# Fitting a nanobody to the sheet of Cas2

How do you cover a patch of hydrophobic side chains when charged groups sit right beside it? Burying the patch pays, but every charge or backbone amide that loses its water needs a new partner. That is our problem on Cas2, a CRISPR-associated endoribonuclease from an unclassified Helicobacter. The structures and binding effects here all come from computation, so please don't take them for experimental results.

Here is the target: MRILVMFDLPTNTKAERKKAARFRKELQNLGFFMIQYSVYVRVVRGNERQQSVANKVKAHLPPKGSVRMLTITEKQYENMDILIGEPKSKSEKITGEQLLFEF

And here is the starting nanobody: EVQLVESGGGVVQPGGSLRLSCAASGFTFSDGQAYWYRQAAGIERELIATIDSDGDTDYADSVKGRFTISRDNSENTMYLQMNSLRAEDTGLYYCVKTRIIDPDTGYAEQVWGQGTLVTVSS

Predicted structure:
């Protein structure tokens, strides 16, 4: 199963940007990786690992903004449609022009 | 040329052992999680083992105590040691790696191997 964390955090001030960056770093320290901007996912095996990771996310929440967390099955994640485009970076082009193999 | 290549699959009798290997090229194994999945004919793909960047492991109940995931970062390779094999372990085995692209954000992709066939037959 996978834990998804999605957030929208204030970034208008230097202090707010620092707190947002800290939350992203805390998610990485908890084994999450970013699949889209402000969307993080972690693979977990079994209910005990899921609960442990979820509790640690709750212990490291930012002071303001919106943070949402959802646990889904591997099948549900596998069935996620990528309806529009890869990032414009070298890693996500659909065509053969930018080697999918290049990244 | 980011790829994972599995090897070590084959035909084995019940109770036998196999060691699967998963070699990475174009990136390193040290960052992020790595995984073994398997798929038998007509069955949904199953996540059977995980190893995180700290070396912590998890297993499906169906393989716990029989299978061991490990990695060797110096050889850029992950392994699955499979002991006490059963007919129900027959299937296509995939290695998967979360490849960290940007360590500042944690942006990553998952790289899938082509799979290696394990057949346990009496």
């Amino acid at each position: 199963m996978r834990i998804l964390v999605m957030f929208d955090l204030p970034t208008n001030t230097k202090a707010e940007r620092k707190k947002a960056a800290r939350f992203r770093k805390e998610l990485q320290n908890l084994g999450f990786f970013m699949i889209q901007y402000s969307v993080y996912v972690r693979v977990v095996r079994g209910n005990e690992r899921q609960q442990s990771v979820a509790n640690k996310v709750k212990a490291h929440l930012p002071p303001k903004g919106s943070v949402r967390m959802l646990t889904i099955t591997e099948k549900q994640y596998e069935n996620m449609d990528i309806l529009i485009g890869e990032p414009k970076s070298k890693s996500e082009k659909i065509t053969g022009e930018q080697l999918l193999f290049e990244f | 040329e980011v790829q994972l290549v599995e090897s070590g699959g084959g035909v084995v009798q019940p109770g036998g052992s196999l060691r699967l290997s998963c070699a990475a090229s174009g990136f390193t194994f040290s960052d992020g999680q790595a995984y073994w999945y398997r798929q038998a004919a007509g069955i949904e793909r199953e996540l059977i083992a995980t190893i995180d960047s700290d070396g912590d492991t998890d297993y499906a109940d169906s393989v716990k105590g029989r299978f061991t995931i490990s990695r060797d970062n110096s050889e850029n390779t992950m392994y699955l040691q499979m002991n006490s094999l059963r007919a129900e372990d027959t299937g296509l085995y995939y290695c998967v790696k979360t490849r960290i692209i940007d360590p500042d954000t944690g942006y990553a992709e998952q790289v899938w191997g082509q799979g290696t066939l394990v057949t346990v037959s009496s």

Numbering is sequential along each chain, with no antibody scheme. The binder's CDR3 lies against target F33, M34 and I35, its CDR2 faces target R45 and R49, and its framework meets the target helix bearing E74, K75 and E78. Each variant is built on the best design so far, which I call the reference.

## CDR2 and the bend of CDR3

We begin in CDR2 with D56→E. In terms of predicted binding, it is neither a gain nor a loss relative to the reference. The aspartate has no steady partner, while the longer glutamate forms a salt bridge with target R49. An exposed ion pair may barely repay the cost of shedding water, and D56 stays.

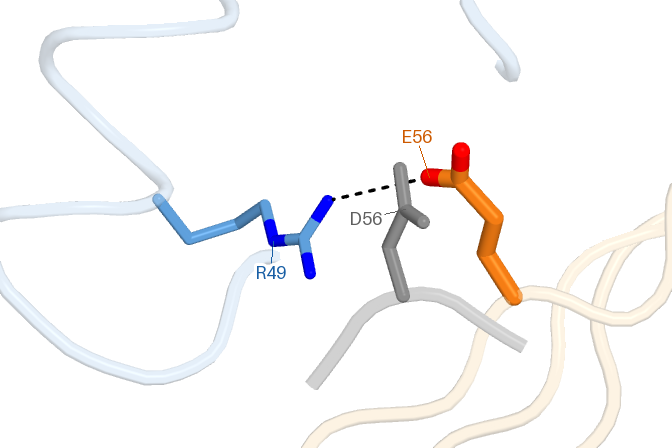
D56→E near target R49, with the old side chain in gray, the new one in orange and target residues in blue. In every panel, a dashed line is a polar contact in that particular model; the description keeps to bonds found in a majority of the models.

Next, T50→G and D58→Q come together. Binding-wise, this variant is predicted to be severely impaired. Binder T50 has no lasting target contact, but D58 rests on target R45 and pairs with target R49. The variant cannot be placed reliably. Losing the charge could be responsible, as could a glycine loosening the strand, and we cannot separate them.

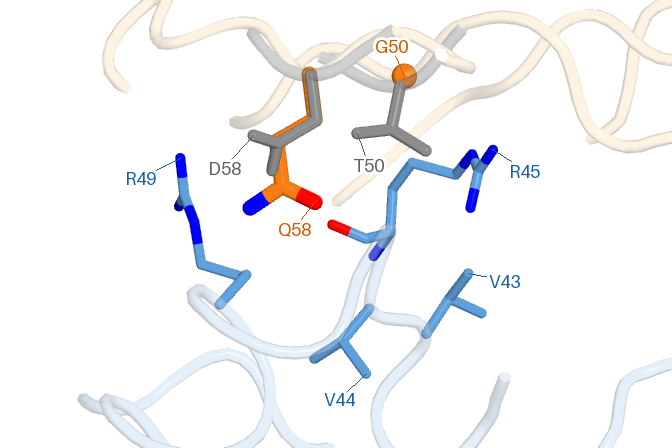
T50→G and D58→Q, laid onto the reference pose, with target V43, V44, R45 and R49.

In CDR3 we have G106→S. On this prediction, it would make binding much weaker. The glycine's backbone hydrogen-bonds to target Q28 and to the backbone of target M34, whereas serine yields no dependable pose. Plausibly, this bend needs glycine's unusual backbone angles or its small size.

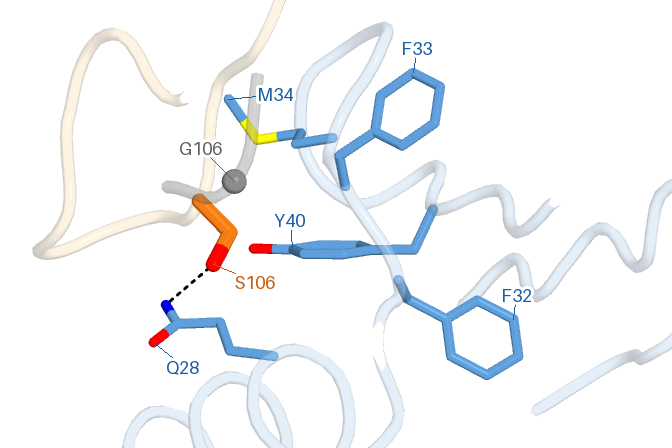
G106→S with target Q28, F33, M34 and Y40.

For D58→W, the computed binding call is greatly weakened relative to the reference. Tryptophan cannot replace the salt bridge to target R49, and although its ring can stack on arginine, no convincing arrangement emerges. I infer that a compact acid suits this basic patch.

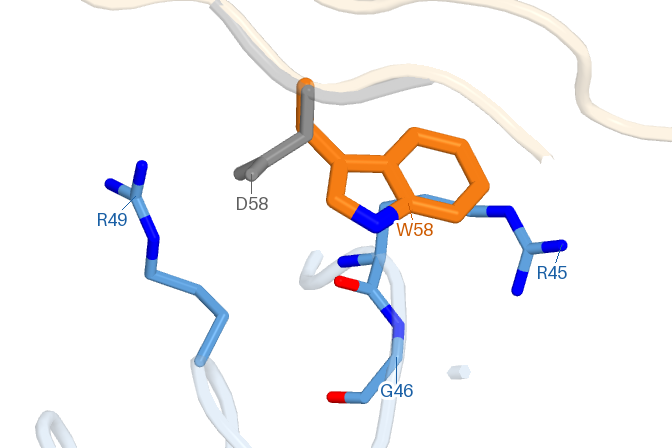
D58→W, laid onto the reference pose, with target R45, G46 and R49.

## The hydrophobic face of the sheet

For T105→Y with Y107→V, predicted binding to the target is far lower. In the reference, both residues touch target M34. Binder Y107 also covers target I35, and the T105 backbone hydrogen-bonds to target Q28 and Y40. The variant's placement is uncertain, and either added bulk or lost coverage might be the cause.

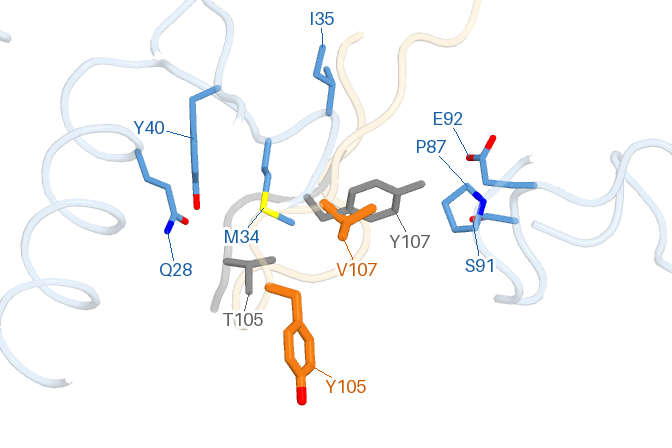
T105→Y and Y107→V, laid onto the reference pose, with target Q28, M34, I35 and Y40.

Now take R99→F, also in CDR3. In terms of modelled binding, it is a step backward. The arginine has no steady target contact and the variant has no trustworthy pose, so the contacts don't explain this result.

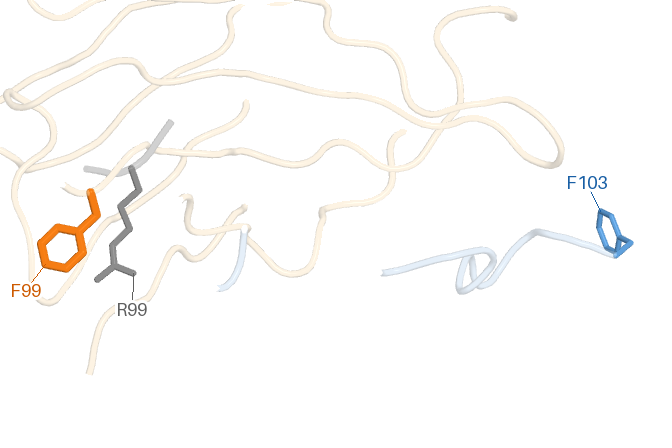
R99→F with target F103.

What about Y107→V alone? Binding-wise, the variant is predicted to be badly impaired, so this mutation does harm even without T105→Y. The tyrosine lies across target M34 and I35, and with valine the complex is poorly defined. A short, branched side chain probably cannot span that surface.

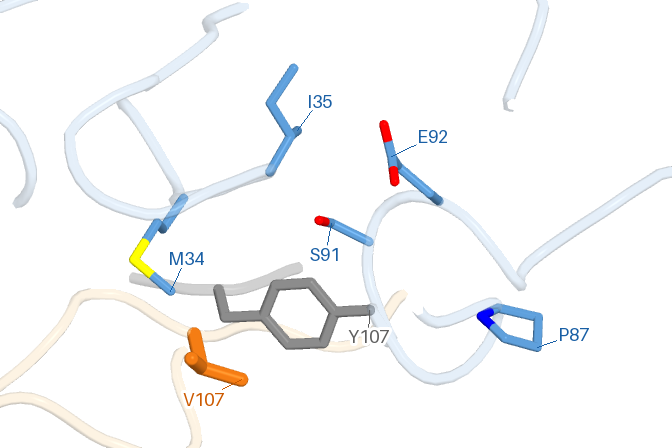
Y107→V with target M34, I35 and P87.

Then comes Y107→T. On this prediction, it would make binding much weaker, and again the pose is unresolved. Threonine has valine's shape plus a hydroxyl, which suggests that an OH group is no substitute for the ring over target M34 and I35.

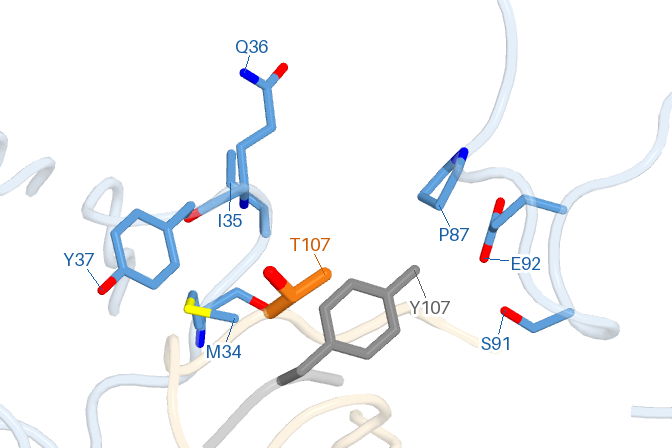
Y107→T, laid onto the reference pose, with target M34, I35, Q36 and Y37.

For Y107→R, the computed call is weakened binding, though less so than with valine or threonine. Arginine's long chain might recover some of the packing on target M34 and I35. Without a reliable pose that remains a guess, and we keep tyrosine.

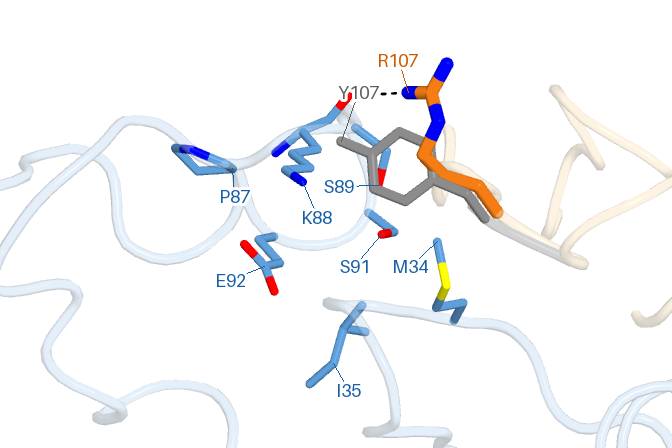
Y107→R with target M34, I35, S91 and E92.

For Y35→F in CDR1, expected binding is lower. The tyrosine leans on target V43, and the variant cannot be positioned with confidence. Only the hydroxyl is gone, so it seems to matter, although it has no hydrogen bond to the target that would explain why.

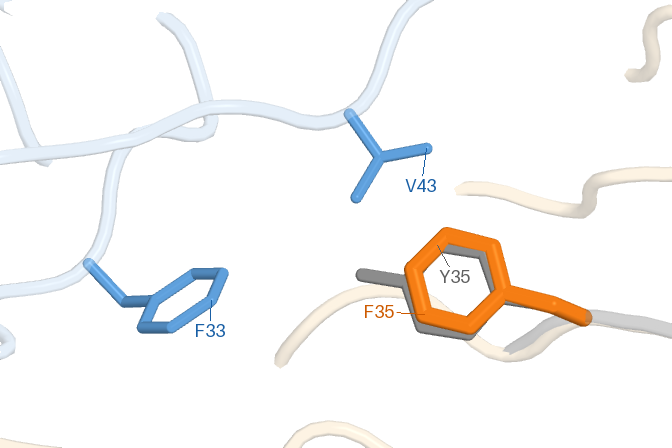
Y35→F, laid onto the reference pose, with target F33 and V43.

Back in CDR3, consider G106→E. In terms of predicted binding, it is a large step backward. Glycine's backbone bonds to target Q28 and M34 give way to an uncertain complex. Since small, neutral serine also fares badly, the likely trouble is having a side chain here at all.

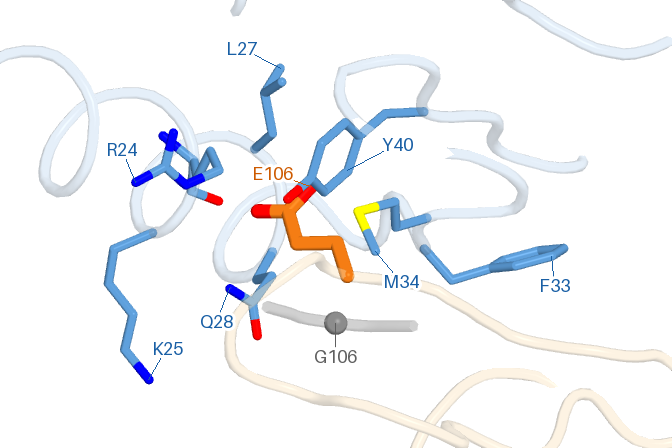
G106→E, laid onto the reference pose, with target Q28, F33, M34 and Y40.

## Around target F33

Our reference is still the starting design, and the mutation is T98→I. Binding-wise, the modelled variant is essentially unchanged. Both side chains sit against target F33. Elsewhere, binder R45 and Y94 pick up target L99, and binder D58 adds packing on target R49. Meanwhile, binder Y37 loses its packing on target E74, as does binder Q110 on target F33. These changes may cancel, and isoleucine is not kept.

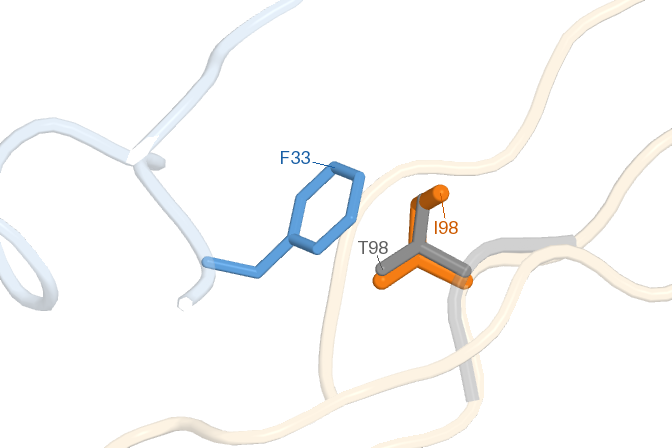
T98→I with target F33, the old binder laid onto the new pose.

Now T98→V. On this prediction, it would make binding stronger, and it becomes the reference. Valine meets target F33 just as threonine does, but with a methyl in place of the hydroxyl. The likely benefit is a nonpolar partner of the same size for that ring, whereas isoleucine's extra carbon may force offsetting adjustments.

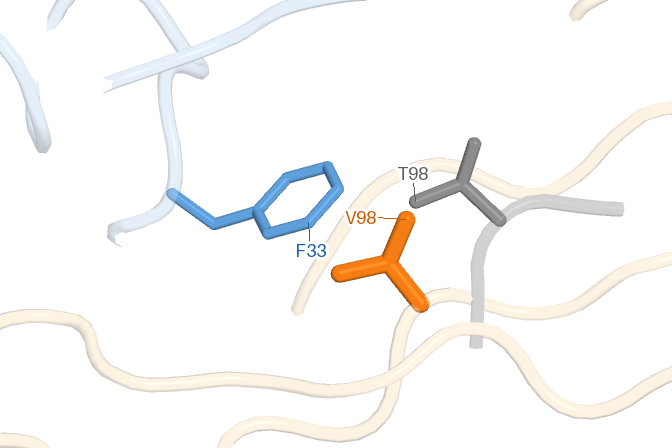
T98→V with target F33.

For V98→W, the computed call is sharply weakened binding relative to the new reference. Valine fits against target F33, while tryptophan leaves no credible pose. Taken together, these variants suggest a hydrophobic space with little room to spare.

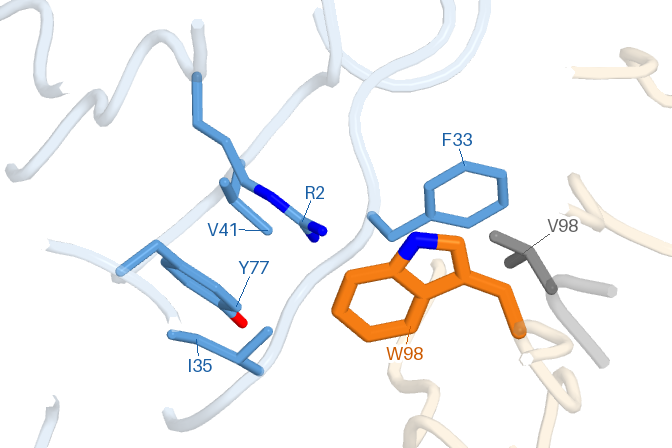
V98→W with target R2, F33, I35, V41 and Y77.

For A108→G, predicted binding is higher, and we carry it forward. Alanine touches target F33 and forms a main-chain hydrogen bond with target M34. Glycine keeps the bond and gives up the packing, so contacts alone don't explain the gain. Perhaps removing the methyl lets the loop lie along the target strand with less strain.

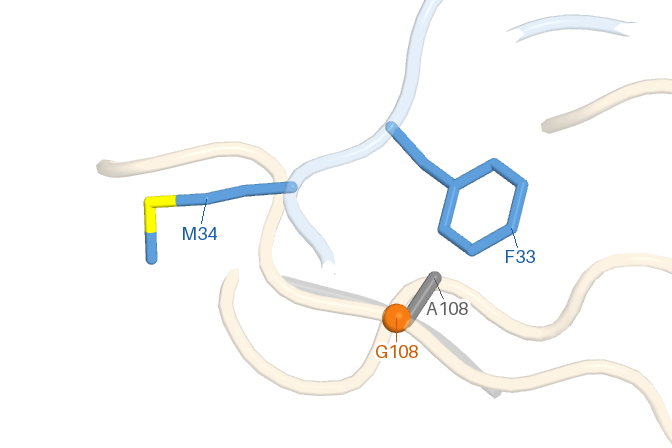
A108→G with target F33 and M34.

## The charged rim

Here we combine D52→W in CDR2 with E109→T in CDR3. In terms of predicted binding, the pair is a step backward. In the current reference, binder D52 forms a salt bridge with target R42, and tryptophan merely packs there. Binder E109 touches target S89, while threonine finds no steady partner.

The pose also shifts. Binder Q33 leaves target R42 and V43 for the backbone of target G31, and target R45 gains a hydrogen bond with binder T50 and a salt bridge with binder D58. These apparently fail to compensate, but we cannot assign the loss to either mutation.

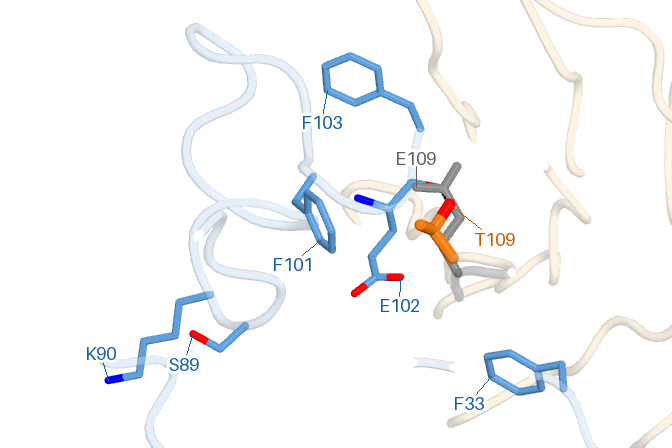
E109→T with target F33, S89, K90 and F103.

We return to D56→E, now alongside V98 and G108. Binding-wise, the variant is predicted to be about unchanged. This time the aspartate already pairs with target R49, and glutamate keeps that bridge while adding some packing. Either acid seems adequate, so D56 remains.

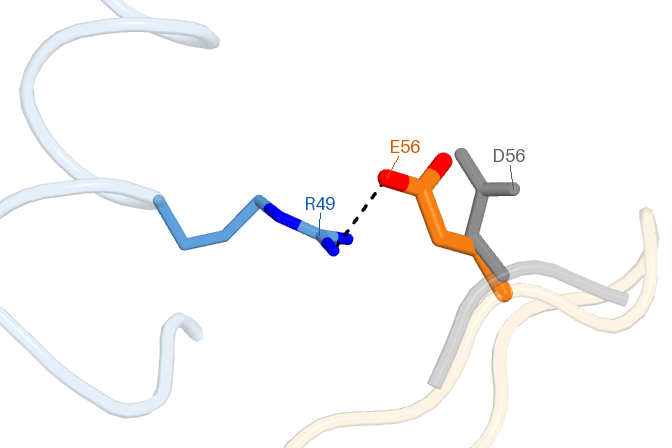
D56→E with target R49.

Next is S30→G in CDR1 with Q110→E in CDR3. On this prediction, the pair would make binding stronger, and both enter the reference. Binder position 30 has no steady target contact either way. Binder Q110 hydrogen-bonds to target R2 and, through its backbone, to target S89. Glutamate instead forms a salt bridge with target R2, rests against target F33 and makes a backbone hydrogen bond to target S91, while binder Q33 loses its packing on target R42 and V43.

Giving that arginine a countercharge is an attractive explanation. Still, the glycine could act through the shape of CDR1, so the credit belongs to the pair.

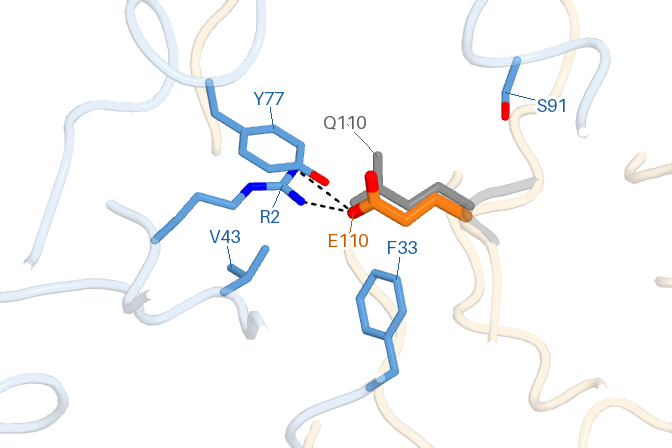
Q110→E with target R2, F33, Y77 and S91.

For P103→R with E110→N, the computed call is greatly weakened binding. Binder position 103 only grazes target Q28, before and after. Asparagine, shorter and neutral, loses glutamate's salt bridge and just brushes target R2, F33 and nearby residues. Binder Q33 regains packing on target V43, and binder Y35 gains a hydrogen bond to target R2. The lost ion pair may outweigh those additions, though removing proline could also loosen the loop. Neither mutation is kept.

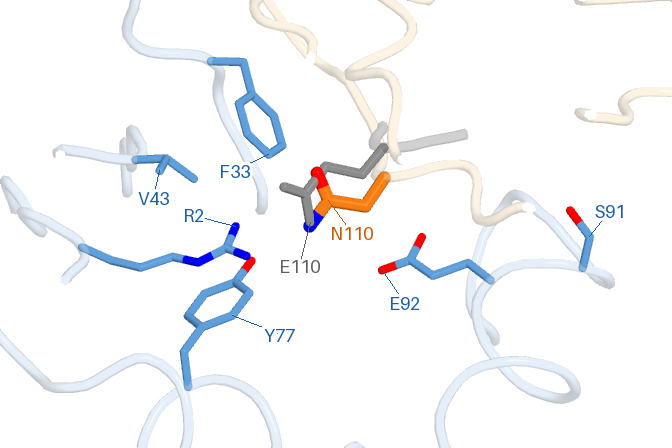
E110→N with target R2, F33, Y77 and E92.

## The interface as a whole

The best design carries S30→G, T98→V, A108→G and Q110→E. It is predicted to bind far better than the start, with a confidently modelled interface.

Here is its sequence: EVQLVESGGGVVQPGGSLRLSCAASGFTFGDGQAYWYRQAAGIERELIATIDSDGDTDYADSVKGRFTISRDNSENTMYLQMNSLRAEDTGLYYCVKVRIIDPDTGYGEEVWGQGTLVTVSS

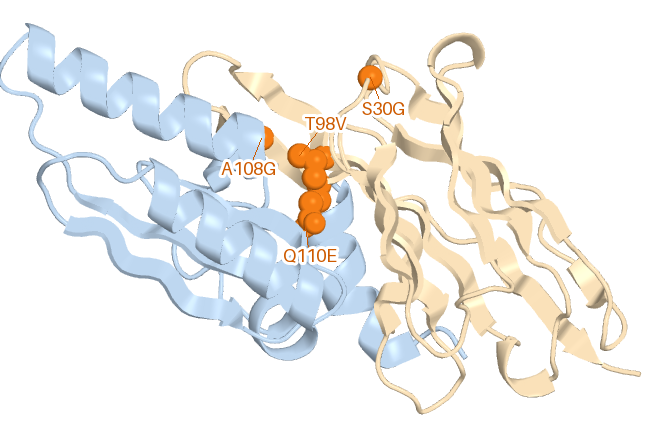
The final complex, with the target in pale blue, the binder in pale orange and side chains that differ from the start as orange spheres.

So what does this target want? At the centre, the predictions favor a CDR3 whose backbone pairs with target M34 through glycines at 106 and 108. They favor a small hydrophobe at binder 98 against target F33, tyrosine at 107 over target M34, and tyrosine at 35 against target V43.

Around that centre, they favor acids facing arginines: binder E110 at target R2, binder D52 at target R42, and binder D58 at target R49, with either acid at 56. The evidence for 52 and 110 comes only from paired mutations. The framework adds contacts that no variant tests directly, with binder Y37, E44 and R45 meeting target E74, K75 and E78.

The predictions argue against a side chain at binder 106, a short one at 107, and tryptophan at 58 or 98. They also advise care with binder R99, whose replacement is costly even though it has no steady contact with the target in the starting design.